# Shaping a nanobody against the enamine deaminase RidA

How can one binder complement both oily and charged side chains when they sit side by side? This site on the enamine deaminase RidA, from Bacillales, posed that problem across a surface of helix and loops. Covering nonpolar groups is usually favorable, but polar groups that lose their water need new partners.

Everything said here about structures and binding outcomes came from computational prediction, not measurement.

Target sequence: MKKINPDTLTSIVTSLISQIVVAPVSQLAFISGQVALNEKGELIGEGDYGLQAKQVFTNVKLALEAIATGPENIVQMKIHVVNHKPELVDSIFRAGFEVFGDQWPLTASTFIGVQALGFEEWLVEVDAIVAISH

Starting nanobody: QVQLVESGGGVVQAGGSLRLSCAASGSGFDLFLVAWYRQAPGNVRRLVAAILVKSGGTNYEDSVRGRFTISRDNAENTVSLQMNSLKPEDTAIYYCNVVWVDLRRGGLTESWGQGTQVTVSS

Backbone model:
Amino acid sequence: MKKINPDTLTSIVTSLISQIVVAPVSQLAFISGQVALNEKGELIGEGDYGLQAKQVFTNVKLALEAIATGPENIVQMKIHVVNHKPELVDSIFRAGFEVFGDQWPLTASTFIGVQALGFEEWLVEVDAIVAISH
Amino acid sequence: QVQLVESGGGVVQAGGSLRLSCAASGSGFDLFLVAWYRQAPGNVRRLVAAILVKSGGTNYEDSVRGRFTISRDNAENTVSLQMNSLKPEDTAIYYCNVVWVDLRRGGLTESWGQGTQVTVSS
């Protein structure tokens, strides 16, 4: 898997993401958008973006484990934040760093604000595309 | 605008330690993210460590994990990289990269330090 950040594109956030990811693949796995529900369907971190983000990234990690792979094989992530304000970016990435530790993947990433998710109390949703090569 | 002063590089024997410092100065900005990159001769610049300034969240390249520590002093707008158990393969020019919010214009901006040489002799 190659991570490519050409000089013709900004480097401004490449410590958090990669501008381009090129993956050799035999299979693609698509991780559905994860929200801050635990395995029992209980909402974790009601009203709290950081705590919800932590549960969301935990669920992404659990999905990776279920297909016997790790965050290093994530090609793309999309991060959706309800009523996003710029000050939330730090809290969301901190949650990812806490869950993945020193294994935070530099992926082709989208980070956007949305008006709402599937239910009113859900504040953060992350989906992912994963490359599988054996 | 943000001005960066890097310091702390030099020559050290394998197993030694160095502490790099990156001081940001100027007015009308909030720091968002600070990262250290390194570039060995003939190679591309690679991420070493990053810190989210407000929360203190950190991330490290695998090869430096457990040996390097990135930390901040928000009162002085200074970020440091403590490098322990240095190896010859850590030899590179180290660059501080700072991403900040320009409070007068809005949006994200970056600045790069001029680079500081770290040489680890065996």
């Amino acid at each position: 898997m190659k991570k490519i950040n050409p000089d013709t594109l900004t480097s401004i956030v490449t410590s958090l993401i990669s501008q381009i990811v090129v993956a050799p693949v035999s299979q693609l796995a698509f991780i559905s958008g994860q929200v801050a529900l635990n395995e029992k369907g209980e909402l974790i971190g009601e009203g709290d973006y950081g705590l919800q983000a932590k549960q969301v990234f935990t669920n992404v990690k659990l999905a990776l484990e279920a297909i016997a792979t790790g965050p290093e094989n994530i090609v793309q992530m999309k991060i959706h934040v309800v009523n996003h304000k710029p000050e939330l970016v730090d809290s969301i990435f901190r949650a990812g760093f806490e869950v993945f530790g020193d294994q935070w993947p530099l992926t082709a990433s989208t980070f956007i604000g949305v008006q709402a998710l599937g239910f009113e109390e859900w504040l953060v949703e992350v989906d992912a595309i994963v490359a599988i090569s054996h | 605008q943000v001005q960066l002063v890097e310091s702390g590089g030099g020559v050290v024997q394998a197993g030694g330690s160095l502490r790099l410092s990156c001081a940001a100065s100027g007015s009308g900005f909030d720091l968002f993210l600070v990262a250290w990159y390194r570039q060995a001769p003939g190679n591309v610049r690679r991420l070493v460590a990053a810190i989210l300034v407000k929360s203190g969240g950190t991330n490290y390249e695998d090869s430096v994990r457990g040996r390097f520590t990135i930390s901040r002093d928000n009162a002085e707008n200074t970020v440091s990289l403590q490098m322990n158990s240095l190896k010859p393969e850590d030899t590179a020019i180290y660059y501080c990269n700072v991403v900040w919010v320009d409070l007068r214009r809005g949006g994200l901006t970056e600045s790069w330090g001029q680079g500081t040489q770290v040489t680890v002799s065996s």

Residues are numbered sequentially along each chain, not by an antibody scheme. In each round, a script mutated the best binder so far, called the reference, and the variant was compared with it.

## CDR2 and the target helix

Round 1 combined A50V and T58H in CDR2, the nanobody's second binding loop. Ala50 had only grazed target Ser15, and Thr58 had grazed target Phe97. With both mutations applied, predicted binding was greatly enhanced, and the variant became the reference. Val50 rested against target Ser15 and Phe97, while His58 remained peripheral. Valine may have filled a gap, although neither mutation was tested alone.

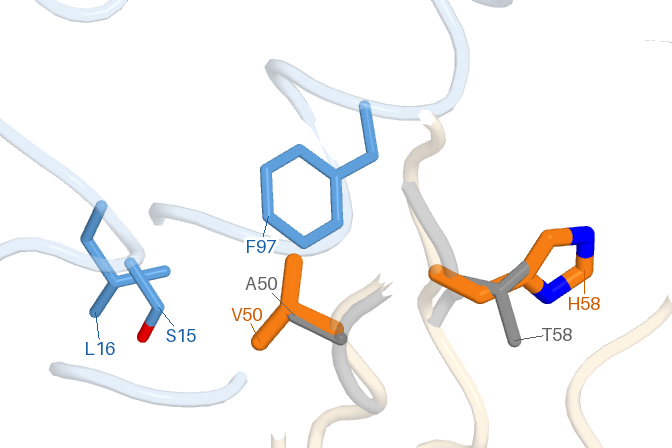
A50V and T58H, with old side chains in gray, new ones in orange, and target Ser15, Leu16 and Phe97 in blue. In every panel, a dashed line is a polar contact in that particular model; the text goes by what most predictions agree on, which may be fewer bonds.

Round 2 paired L52M with S55H. Leu52 had lain against Asp90, Phe93, Arg94 and Phe97 of the target helix, and Ser55 had hydrogen-bonded to target Asp90 and Arg94. With this pair, the modelled binder appeared to bind far less tightly, so the reference stayed. No reliable bound arrangement emerged. Either the altered nonpolar shape or the bulkier histidine could have spoiled the fit.

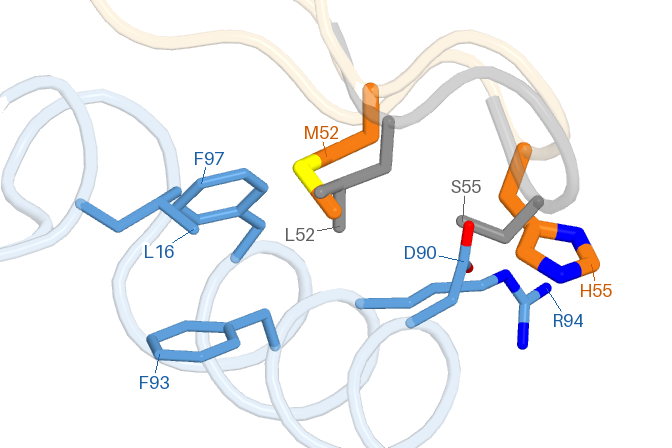
L52M and S55H beside target Asp90, Phe93, Arg94 and Phe97.

Round 3 changed the same helix-facing leucine alone, through L52D. The model suggested that this left affinity much lower than before, and the mutation was dropped. The variant could not be placed with confidence, plausibly because a carboxylate is costly to bury beside the target's phenylalanines and acidic Asp90.

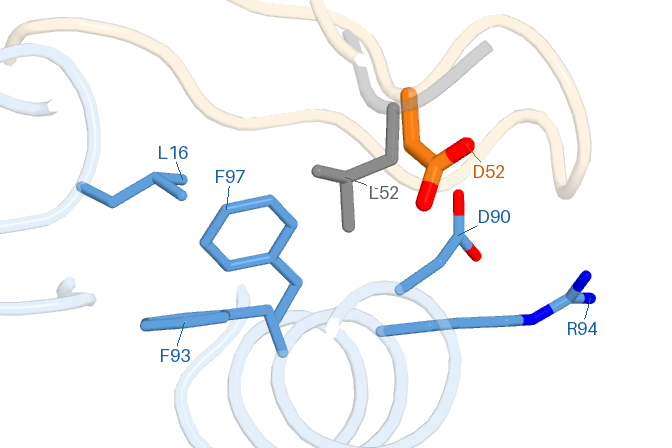
L52D, overlaid on the reference pose, with target Asp90, Phe93, Arg94 and Phe97.

## Contacts with the target's loops and helix

Round 4 introduced F32L in CDR1 and E110T in CDR3. Phe32 had touched target Leu16, Val89 and Asp90, while Glu110 had hydrogen-bonded to target Ser11 and leaned on Ile12. The pair probably left the binder binding less tightly, according to the prediction, and was not kept. Of those target partners, Leu32 retained only Val89 and Thr110 only Ile12. Both smaller side chains may have lacked the necessary reach.

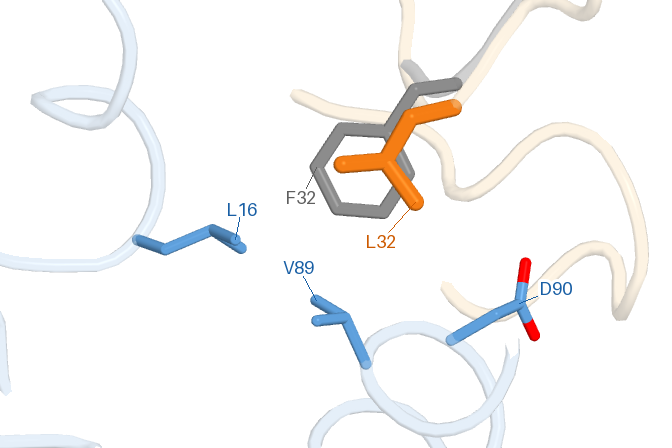
F32L near target Leu16, Val89 and Asp90.

Round 5 made N59Y in CDR2, where asparagine had contacted target Phe97 and Trp104. Computed binding after N59Y was stronger, and this became the reference. Tyr59 kept both aromatic neighbors and added a hydrogen bond to the backbone of target Ser15. Its ring and hydroxyl apparently outweighed losses elsewhere: binder Tyr37 gave up hydrogen bonds to target Thr14 and Ser15, and binder Phe32 lost target Asp90.

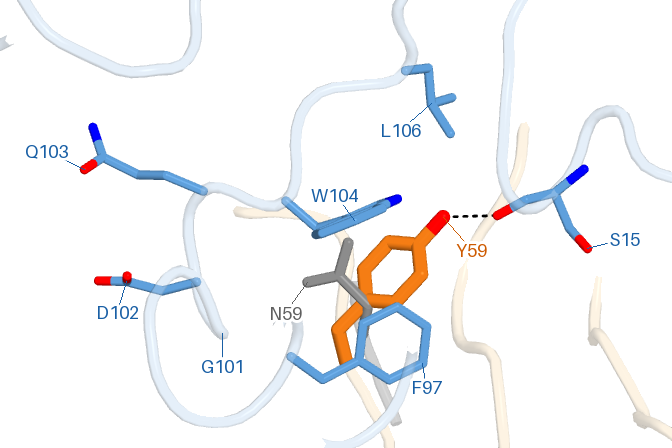
N59Y among target Ser15, Phe97, Asp102, Gln103 and Trp104.

Round 6 tried L52S, replacing the leucine that lay across target Phe93 and Phe97. In the predictions, it appeared to compromise binding severely, and the reference was unchanged. No dependable pose was found. Since serine is uncharged, the loss of nonpolar bulk offered an explanation that also covered the earlier aspartate.

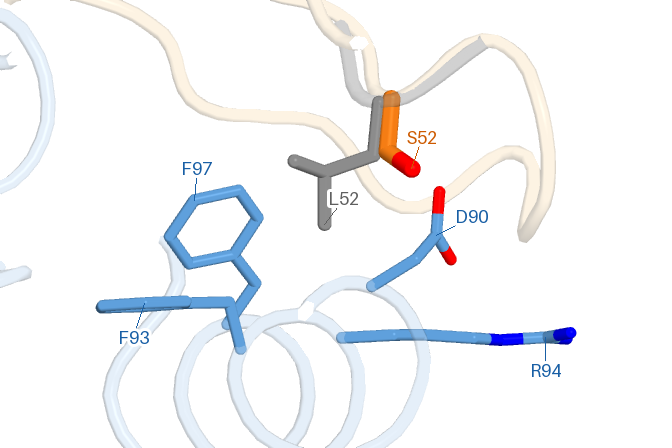
L52S, overlaid on the reference pose, with target Asp90, Phe93, Arg94 and Phe97.

Round 7 placed G57R in CDR2, where glycine had just brushed target Arg94 and Phe97. With G57R applied, expected binding was sharply reduced, and the variant was set aside. Its position on the target was uncertain. Arginine might have crowded the helix or strained a loop that relied on glycine's flexibility.

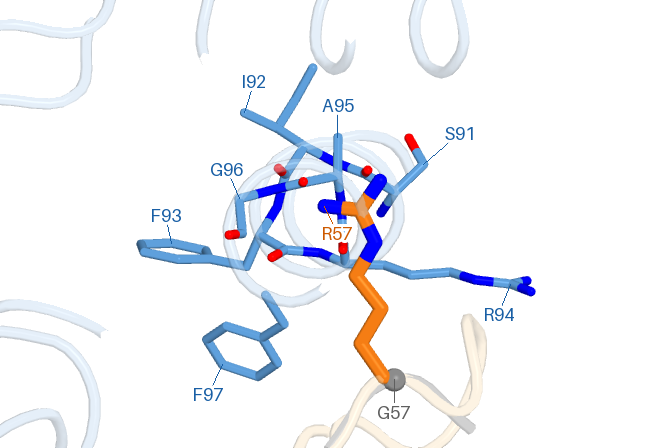
G57R, overlaid on the reference pose, near target Phe93, Arg94 and Phe97.

Round 8 combined F32R and Y59V. Phe32 had rested on target Leu16 and Val89, and Tyr59 had bridged target Ser15, Phe97 and Trp104. With these mutations, the binder was predicted to bind less tightly, so neither was retained. Arg32 only skimmed target Pro86 and Asp90. Val59 touched target Phe97 and Asp102 but lost Trp104 and the Ser15 hydrogen bond. Removing either aromatic side chain could have been responsible.

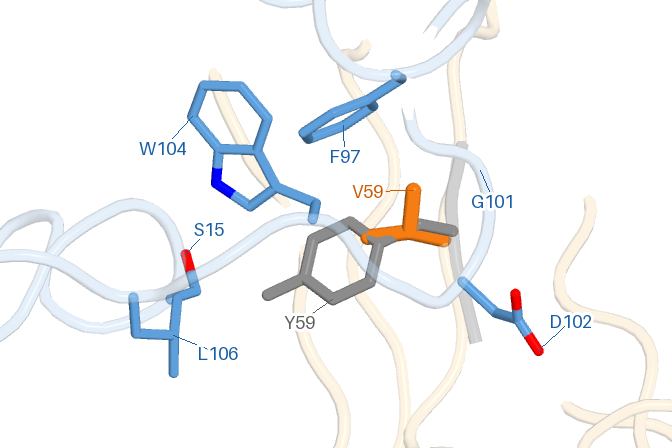
Y59V with target Ser15, Phe97, Asp102 and Trp104.

Round 9 replaced that bridging tyrosine alone, through Y59P. The model suggested affinity far lower than before, and the reference stood. Pro59 made only a glancing contact with target Arg94, the nanobody shifted, and its Lys54 and Ser55 lost their backbone hydrogen bonds to target Asp90. Besides removing the aromatic ring, proline probably distorted the CDR2 backbone.

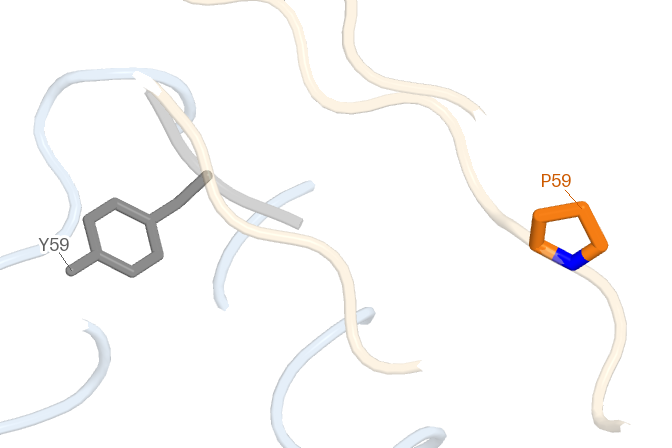
Y59P, with the earlier binder overlaid on the new pose and no target residue close enough to draw.

## The interface margins and the target's Asp102 loop

Round 10 paired V53A in CDR2 with V101I in CDR3. Val53 had scarcely reached target Asp90, and Val101 had no lasting target contact. The pair probably left the modelled binder binding more tightly, and both mutations entered the reference. Neither position gained contacts, so local interactions did not explain the result. Elsewhere, binder His58 and Tyr59 settled against target Asp102 in place of binder Arg65, with His58 forming a hydrogen bond. An indirect adjustment of the loops was one possible cause.

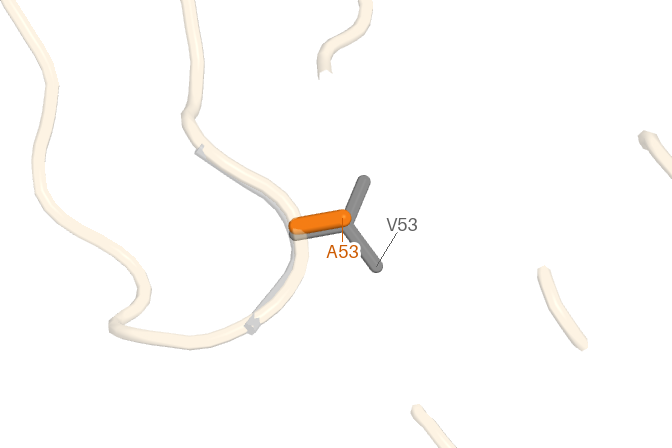
V53A, with no target residue close enough to draw.

Round 11 brought together H58K and Y59N. His58 had hydrogen-bonded to target Asp102, while Tyr59 had reached target Ser15, Phe97, Asp102, Gln103 and Trp104. Predicted binding afterward was weaker, and the pair was discarded. Lys58 merely brushed target Phe97, whereas Asn59 touched target Phe97 and Trp104 and bonded to the latter's backbone. Binder Tyr37 regained its hydrogen bonds, but framework residues Tyr60 and Asp62 lost theirs to target Asp102 and Gln103. A looser hold on that loop may have outweighed the gains.

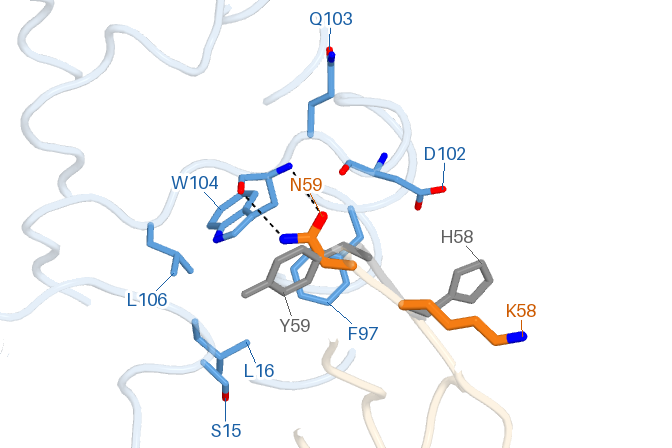
H58K and Y59N near target Ser15, Phe97, Asp102, Gln103 and Trp104.

## Around the target's N-terminal loop

Round 12 made L33F in CDR1, where leucine had met target Leu16. In the calculations, it appeared to compromise binding heavily, and Leu33 stayed. Phe33 reached target Val13 as well as Leu16, but binder His58 lost target Asp102 and binder Tyr59 lost target Gln103. The larger ring may have gained its local contact by unsettling another part of the interface.

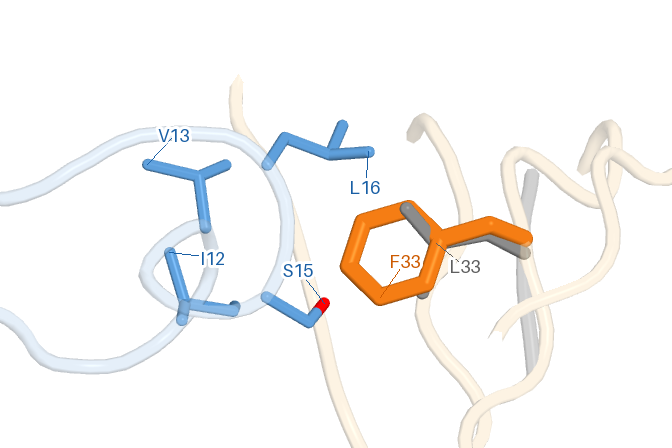
L33F beside target Ile12, Val13, Ser15 and Leu16.

Round 13 combined H58K with V99L in CDR3. His58 had bonded to target Asp102, and Val99 had lightly touched target Ile12. With both applied, computed binding was reduced, leaving the reference in place. Leu99 sat more snugly against target Ile12, but Lys58 made no hydrogen bond to target Asp102. An opposite charge apparently could not replace histidine's geometry, though lysine's effect was never isolated.

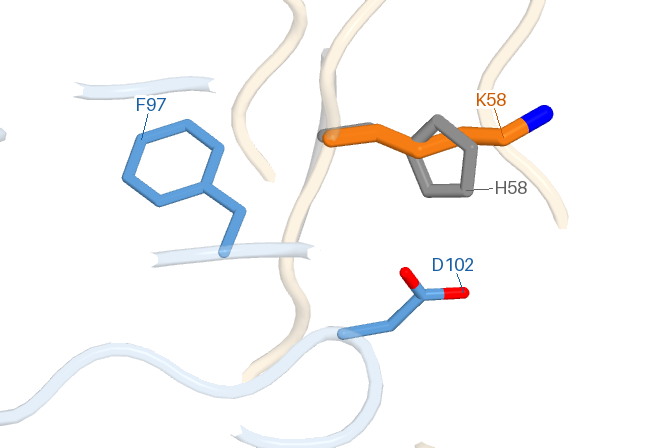
H58K with target Phe97 and Asp102.

Round 14 introduced H58Y and E110W, replacing the hydrogen-bond partners of target Asp102 and Ser11, respectively. With this pair, the modelled binder appeared to bind much less tightly, and it was not carried forward. No trustworthy complex was obtained. Either large ring might have disrupted a polar contact or been hard to accommodate.

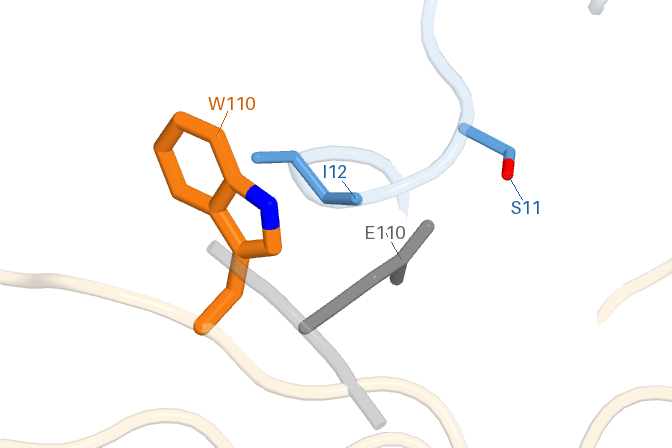
E110W beside target Ser11 and Ile12.

## The CDR2 turn

Round 15 tested G57W at the glycine that had skirted target Arg94 and Phe97. The model suggested that this left affinity much lower, so glycine remained. Trp57 contacted target Arg94, Phe97 and Glu98, but binder Leu52 lost target Phe97 and binder His58 lost target Asp102. Together with G57R, this implied that bulk here interfered with the surrounding fit.

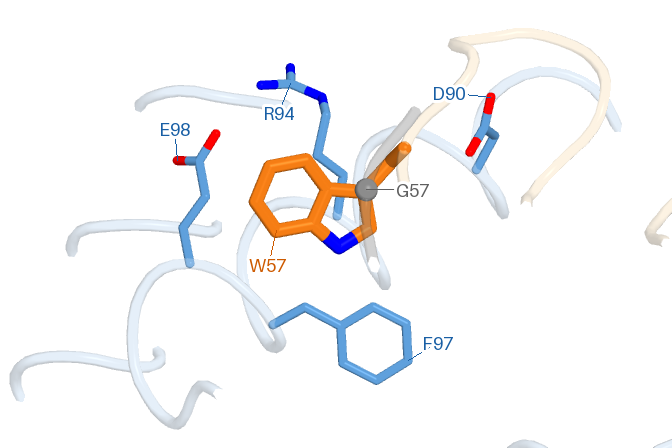
G57W with target Asp90, Arg94, Phe97 and Glu98.

Round 16 paired K54N in CDR2 with T109S in CDR3. Lys54 had lain against target Asp90 and bonded to it through its own backbone, while Thr109 had grazed target Ile12. By prediction, the pair probably left the binder binding far less tightly, and it was rejected. Asn54 kept only the backbone bond, Ser109 still grazed target Ile12, and binder His58 and Tyr59 lost target Asp102. Lysine's long side chain may have helped seat CDR2, but the two mutations were not separated.

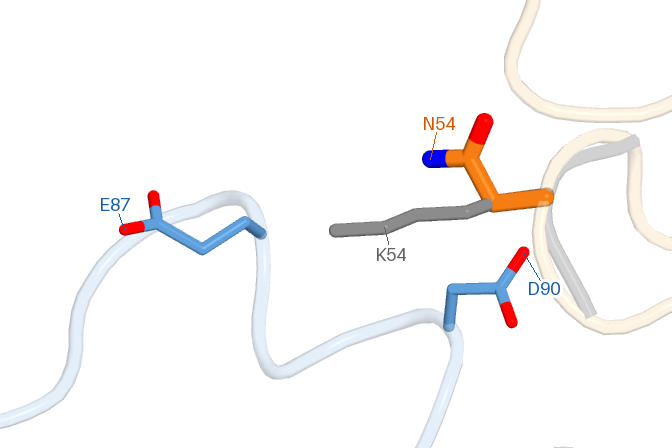
K54N near target Glu87 and Asp90.

## The whole interface

The best design came from round 10 and carried A50V, V53A, T58H, N59Y and V101I. It was predicted to bind far better than the start, with a confidently modelled interface.

Final sequence: QVQLVESGGGVVQAGGSLRLSCAASGSGFDLFLVAWYRQAPGNVRRLVAVILAKSGGHYYEDSVRGRFTISRDNAENTVSLQMNSLKPEDTAIYYCNVVWIDLRRGGLTESWGQGTQVTVSS

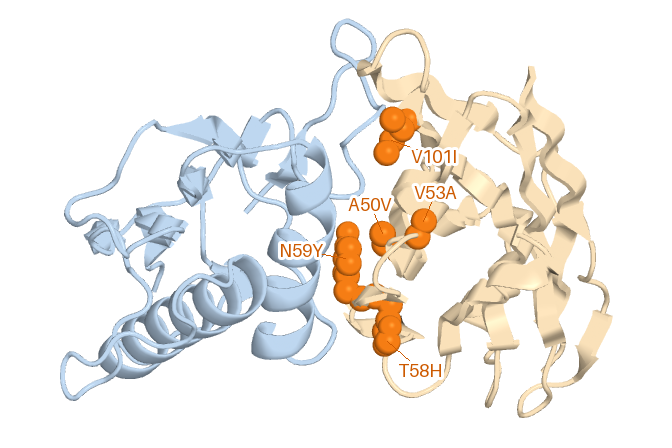
The final complex, with the target in pale blue, the binder in pale orange and side chains that differ from the start as orange spheres.

The predictions favored a binder anchored through CDR2. Nonpolar Leu52 covered the target's helical phenylalanines, Lys54 and Ser55 hydrogen-bonded to that helix, and Tyr59 supplied both an aromatic ring and a hydrogen bond. His58 and framework Tyr60 and Asp62 held the target's Asp102 loop. Around this core, the favored binder kept hydrophobic Phe32 and Leu33 against target Leu16, Leu108 against target Ile12, and polar Glu110 within reach of target Ser11. Its Val50, His58, Ala53 and Ile101 were introduced only in pairs, so their individual contributions remained uncertain.

The predictions disfavored small polar or acidic residues at binder position 52, bulk at 57, proline at 59 and phenylalanine at 33. Extra local contacts tended not to pay when they came with a looser hold on target Asp102.